Q: The target is a short-chain dehydrogenase/reductase from Helicobacter: MANSGVKMGGDSISVAITGASSGIGRALALEFAKNHKSITLHIAGRNEARLQESKEQILLCNPTAKVLLQCFDVSSEKAVKQWCENIFQSRVDIVIMNAGVAMGEEQSAAKHSEICKINALGVAFGSFYALESMSRQEVISGKRGQIVFISSIAALLALPNAPSYSASKIFVKTLGESLSVGQSEVCVTTICPGFIRTPLTQFIHPLVPQMSVESAVRKMYKVIIKGRRYYAFPWWLAFGARFYNILPFWFKRAFVRMFHTMGSL

The starting nanobody, numbered sequentially, is: QVQLQESGGGLVQAGGSLRLSCAASGSLSDFIIMGWYRQAPGKEREFVAAISRSGGTNYADSVKGRFTISRDNAKNTVYLQMNSLKPEDTAVYYCAVQPRDRDVGLYWGQGTQVTVSS

Predicted structure:
């Protein structure tokens, strides 16, 4: 039976990550660097200085890594296409669509637009151009490549204070699941993490449980390497979200009003 | 286009100390990472320590607390202070550097022998 993912550690591997200048994306890049002696990392983000920090940290933990960076905005389809053309001049085994922005305190229409452009359209651009390029790659261990979507538990919930964020994450989840059903030679992995303690989540109520970046990234890494098609964690939050979604609207509205008095979600 | 000059190796008794130096010269002068690897007879080359241009450090578990890496960016020189040496630290120690502007891997020195007698 052919391996559904890339080969486990010790082998040469090439990984591309959007949103790698900080947070989850940087931590994922570091996790891959720690676990693969021979690795090429294509890291992308909007802030070149922060990408250079990521490169320095990666090289510190794995000095033999080849780290290539490009600074661009994933909301530009042209920039994403050019990035894919550049990185796929050699084989890329895994592309991780992680770039995203949170709602935060700003509630403007402009902020909602930014979220849609980055979290939904940017992911779509990246995934389709990466898929197109992977279709021309050689089959290795049963795969031409792997595309990873970083969605969220917010894809499973209609968050009242972050409607564009929830909508963008269900867009990503549905896109990933649809591509996964339709692909046999490209592995498509969709990950829905719970709340992770990052700069993007610093304004979430302190009593809402949040996982450390390190713990979340170790789980994500294992899921990606195993080539799983879908993973939501923590399991109890994913289960609760699915149960909540079968409830009638009047109950959901009452529940949301209670949470507004306790904090933001 | 990098030449690495290692020094400071030699014979030392267990529990002793040595300080390795590696000066980088040539047309490349901006190194994002400088570090040390070692290779014992019959074994694969293994990571020992690395230091970034900003001063962040990383150590192999086998040397943590005993070895200290430092660098002088103005002299393009990396140092490895090796304390509490053990016979299993006996190896050829290689200096390695990575330029900021290159995507190629490490540039390697010729190596310096460290021998720890019991």

A: Every structure and binding outcome here is computed, not measured.

Q: What happens to binding when the binder carries isoleucine 32 to arginine and asparagine 58 to methionine? Ile32 rests against target Lys55, Glu56 and Leu59; Asn58 touches target Leu60 and hydrogen-bonds to its backbone.

A: It probably deteriorates. The mutant has no reliable placement, so its contacts are unknown. Arginine may be repelled by Lys55, and methionine cannot donate Asn58's hydrogen bond.

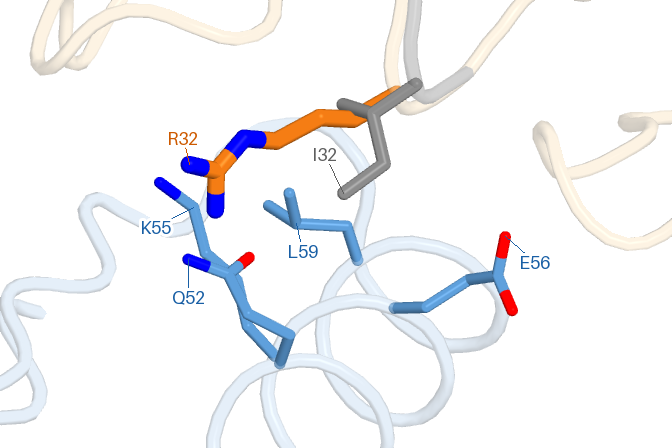
Isoleucine 32 to arginine, overlaid near target Lys55, Glu56 and Leu59, with old side chains gray, new orange and target blue. Only one of the repeated predictions is pictured each time, with dashes for its possible hydrogen bonds; the description keeps to bonds found in a majority of the models.

Q: How would binding shift with asparagine 58 to tyrosine and leucine 106 to arginine? In CDR3, Leu106 leans on target Pro63.

A: It would likely weaken, with docking again uncertain. Besides replacing the Leu60 hydrogen-bond donor, this puts charge where a nonpolar contact may be needed.

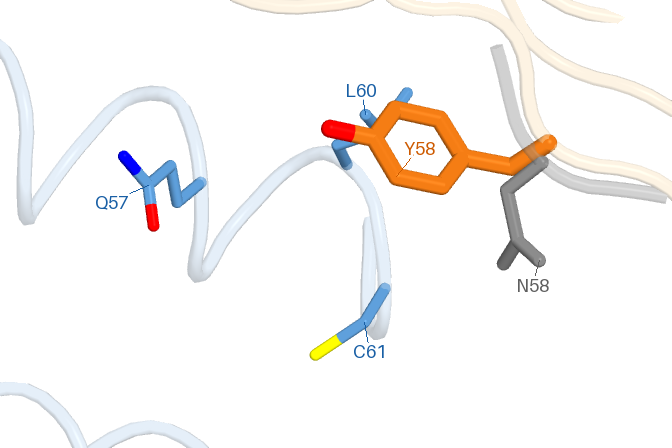
Asparagine 58 to tyrosine, overlaid near target Leu60 and Cys61.

Q: Are serine 54 to histidine and aspartate 103 to tryptophan worth keeping? Ser54, in CDR2, hydrogen-bonds to target Glu56; Asp103 lies against target Lys66 and Leu68.

A: No, predicted binding declines, and no clear arrangement emerges. Either ring could be too large for its place.

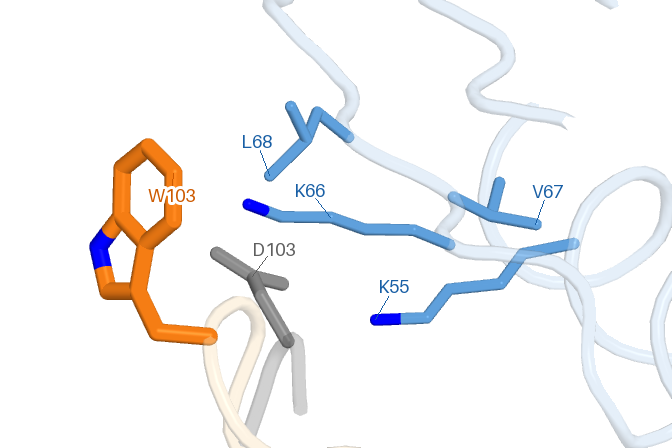
Aspartate 103 to tryptophan, overlaid near target Lys66 and Leu68.

Q: Is the effect of threonine 57 to alanine and aspartate 103 to leucine positive, negative or null? Thr57 only grazes target Leu60.

A: Negative, by prediction, with no dependable binding mode. Leucine might seem suited to target Leu68, but nonpolar character alone apparently isn't enough, unless the alanine masks a benefit.

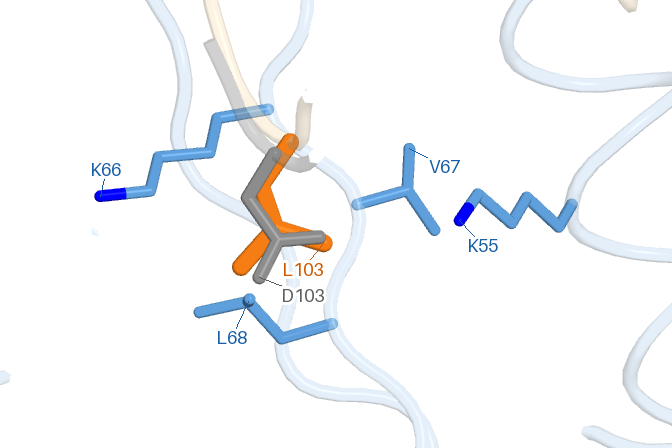
Aspartate 103 to leucine, overlaid near target Lys66 and Leu68.

Q: What happens with serine 54 to aspartate and glycine 56 to serine? Binder Ser54 bonds to target Glu56, while binder Gly56 just brushes target Leu60.

A: Binding probably deteriorates, and the placement is doubtful. Aspartate replaces a hydrogen-bond donor with a negative charge that plausibly repels the glutamate.

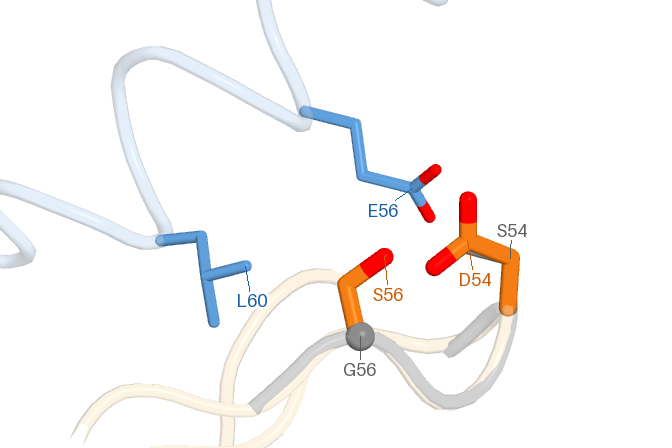
Serine 54 to aspartate and glycine 56 to serine, overlaid near target Glu56 and Leu60.

Q: How would binding shift with serine 52 to histidine and asparagine 58 to phenylalanine? Ser52 sits against target Glu56, and Asn58 against target Leu60.

A: It would likely weaken, leaving the docking unresolved. Histidine may crowd Glu56, and phenylalanine's ring cannot replace asparagine's hydrogen bond.

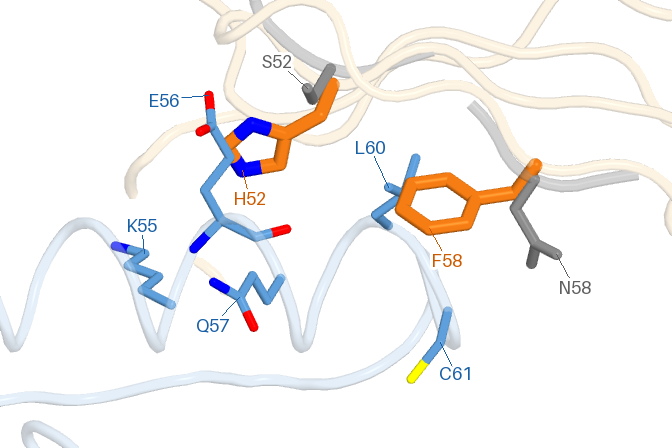
Serine 52 to histidine and asparagine 58 to phenylalanine, overlaid near target Glu56 and Leu60.

Q: Are glutamine 98 to arginine and leucine 106 to tyrosine worth keeping? These CDR3 residues touch target Leu59 and Pro63, respectively.

A: Yes, predicted binding improves, and this becomes the baseline. Arg98 keeps Leu59 and hydrogen-bonds to the backbone of target Pro63 and Ala65. Tyr106 both touches Pro63 and bonds to its backbone, and binder framework Phe47 now meets Pro63 too. Both new side chains seem to reach backbone partners without sacrificing packing, though their shares cannot be separated.

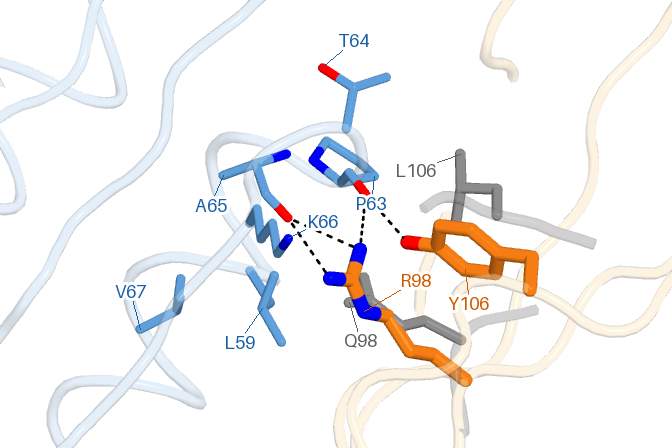
Glutamine 98 to arginine and leucine 106 to tyrosine, with target Leu59, Pro63 and Ala65.

Q: What is the effect of serine 52 to proline and threonine 57 to glycine? The serine contacts target Glu56; the threonine skims target Leu60.

A: Strongly negative in the prediction, with no trustworthy placement. Proline restricts the backbone and glycine loosens it, so either could reshape CDR2.

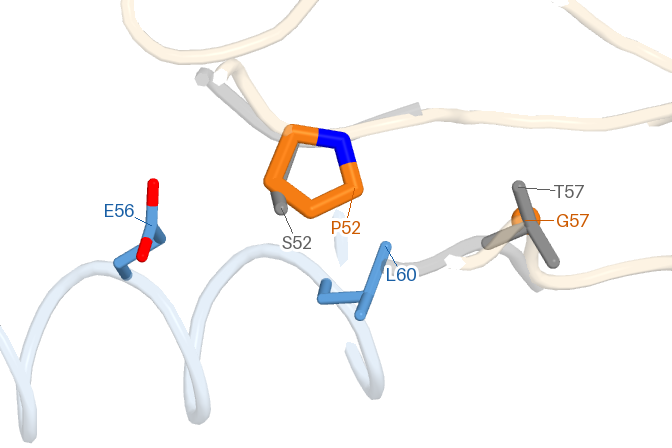
Serine 52 to proline and threonine 57 to glycine, overlaid near target Glu56 and Leu60.

Q: What happens with serine 52 to aspartate and aspartate 103 to tyrosine? The old residues face target Glu56 and the Lys66–Leu68 strand, respectively.

A: Binding probably deteriorates sharply, and the contacts are uncertain. Another acid beside Glu56 could be repelled, and tyrosine may fit poorly against the strand.

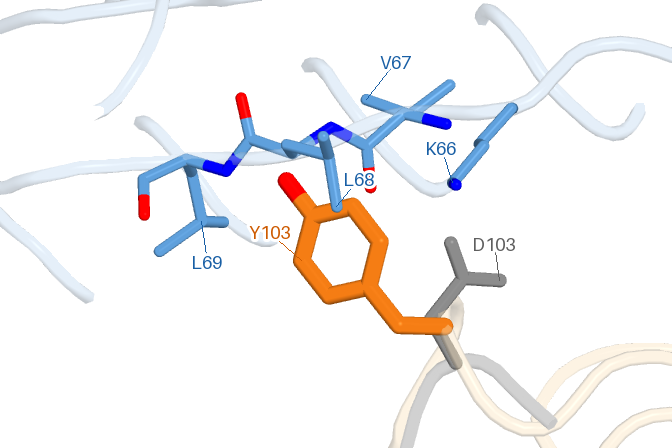
Aspartate 103 to tyrosine, overlaid near target Lys66 and Leu68.

Q: How would binding shift with asparagine 58 to tyrosine and arginine 98 to proline? Asn58 bonds to the target backbone at Leu60, and Arg98 at Pro63 and Ala65.

A: It would likely weaken greatly, with no convincing docking. Proline cannot donate hydrogen bonds, so two anchors may be lost at once.

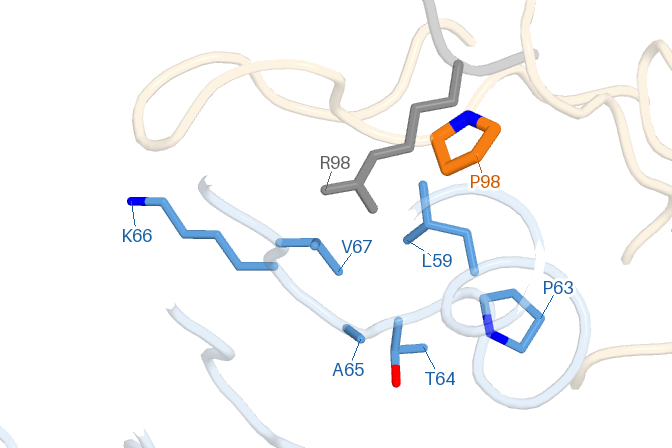
Arginine 98 to proline, overlaid near target Leu59, Pro63 and Ala65.

Q: Are isoleucine 33 to phenylalanine and threonine 57 to valine worth keeping? Ile33, in CDR1, nestles against target Leu59 and Leu60; Thr57 is peripheral.

A: No, predicted binding declines steeply, and the placement is unclear. Both are nonpolar, so shape may be the problem, perhaps a ring too bulky for the leucines.

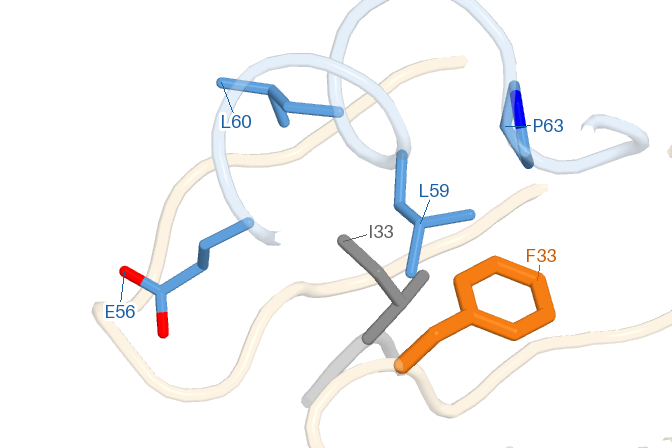
Isoleucine 33 to phenylalanine, with target Leu59 and Leu60.

Q: What is the effect of asparagine 58 to tryptophan and aspartate 103 to tryptophan? The old residues meet target Leu60 and the Lys66–Leu68 strand, respectively.

A: Strongly negative, as modelled, without a reliable complex. Both sites may lack room for a large ring.

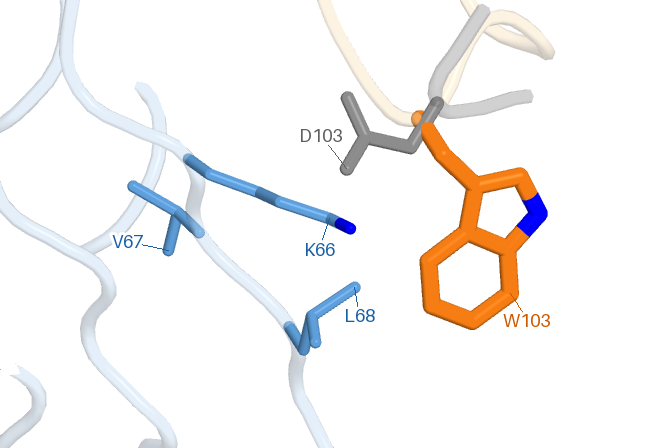
Aspartate 103 to tryptophan, overlaid near target Lys66, Val67 and Leu68.

Q: What happens with aspartate 103 to proline and valine 104 to glutamate? Asp103 touches target Lys66 and Leu68; Val104 has no consistent partner.

A: Binding probably improves, and both edits join the baseline. Pro103 keeps those contacts and adds a backbone-to-backbone hydrogen bond with target Val67, while Glu104 forms a salt bridge with Lys66. Proline may set the loop along the strand as the negative charge moves to a better position, but neither edit is tested alone.

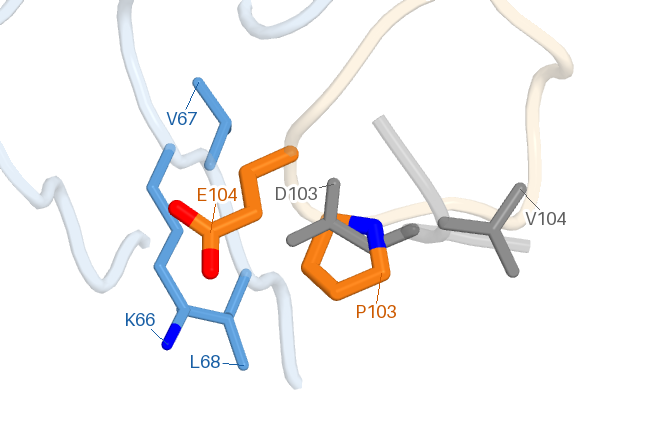
Aspartate 103 to proline and valine 104 to glutamate, with target Lys66, Val67 and Leu68.

Q: How would binding shift with arginine 100 to asparagine and arginine 102 to tyrosine? Arg100 touches and hydrogen-bonds to target Gln52 and has a backbone hydrogen bond with target Lys55; Arg102 grazes Lys55.

A: It would probably strengthen, so the baseline takes both. Asn100 keeps both bonds and adds another to Lys55, while Tyr102 makes no lasting contact. Binder Arg53 gains a hydrogen bond to Gln52 and a salt bridge with target Glu56. Removing two positive charges near Lys55 may also ease repulsion.

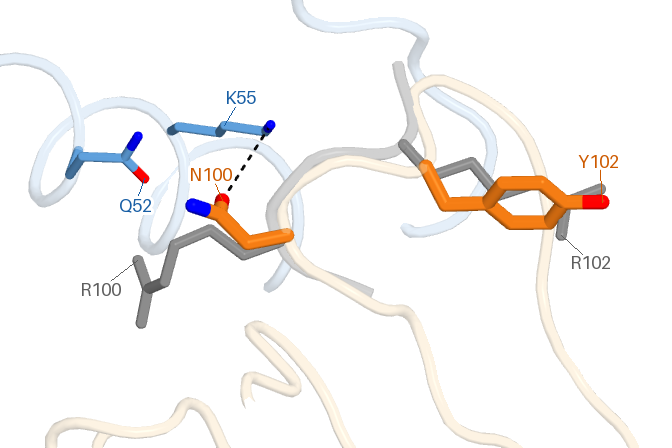
Arginine 100 to asparagine and arginine 102 to tyrosine, with target Gln52 and Lys55.

Q: Are isoleucine 51 to threonine and tyrosine 106 to lysine worth keeping? Ile51 brushes target Leu60; Tyr106 rests on target Pro63 and bonds to its backbone.

A: No, predicted binding declines. Thr51 still brushes Leu60, but Lys106 loses the hydrogen bond and scarcely reaches Pro63. That is the likelier cause, and fits the earlier result with arginine there.

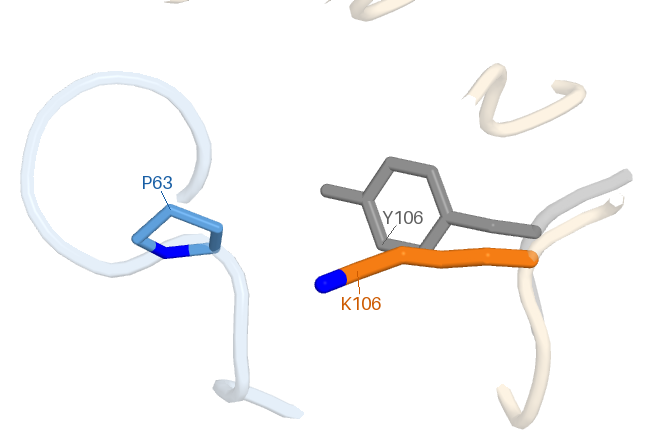
Tyrosine 106 to lysine, with target Pro63.

Q: What is the effect of serine 54 to tyrosine and glycine 56 to glutamate? Binder Ser54 hydrogen-bonds to target Glu56; binder Gly56 skims target Leu60.

A: Strongly negative in the prediction, with docking in doubt. The loop may need small residues here, and the added acid could repel target Glu56.

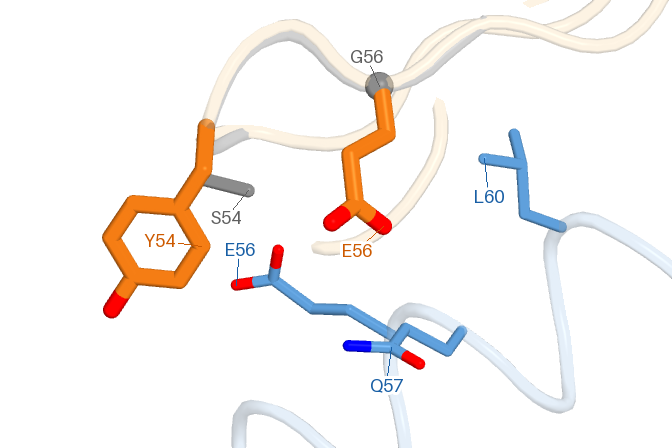
Serine 54 to tyrosine and glycine 56 to glutamate, overlaid near target Glu56 and Leu60.

Q: Which design comes out best overall?

A: The baseline with Arg98, Asn100, Tyr102, Pro103, Glu104 and Tyr106, all in CDR3. It is predicted to bind far better than the start, with a confidently modelled interface.

Its sequence is: QVQLQESGGGLVQAGGSLRLSCAASGSLSDFIIMGWYRQAPGKEREFVAAISRSGGTNYADSVKGRFTISRDNAKNTVYLQMNSLKPEDTAVYYCAVRPNDYPEGYYWGQGTQVTVSS

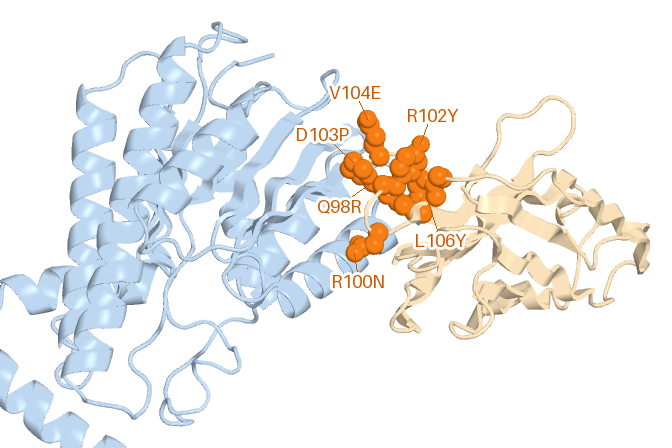
The final complex, with target pale blue, binder pale orange and changed side chains as orange spheres.

Q: What does this target want from a binder?

A: Along the target helix, the predictions favor aliphatic binder Ile32 and Ile33 against Leu59 and Leu60, small Ser52 and Ser54 bonding to Glu56, and Asn58 bonding to Leu60's backbone. Binder Arg53 and Asn100 supply polar partners for target Gln52, Lys55 and Glu56.

At the target loop, they favor side chains that both pack and bond to backbone, binder Arg98 and Tyr106, with Phe47 alongside. On the strand, they favor binder Glu104 beside target Lys66, although its salt bridge and Pro103's contacts are not evident in the final model.

Since every edit comes paired, the cautions are inferences. The predictions disfavor acids near target Glu56, replacing binder Asn58, positive charge at binder positions 32 and 106, and bulky rings at 33, 52, 54 and 103.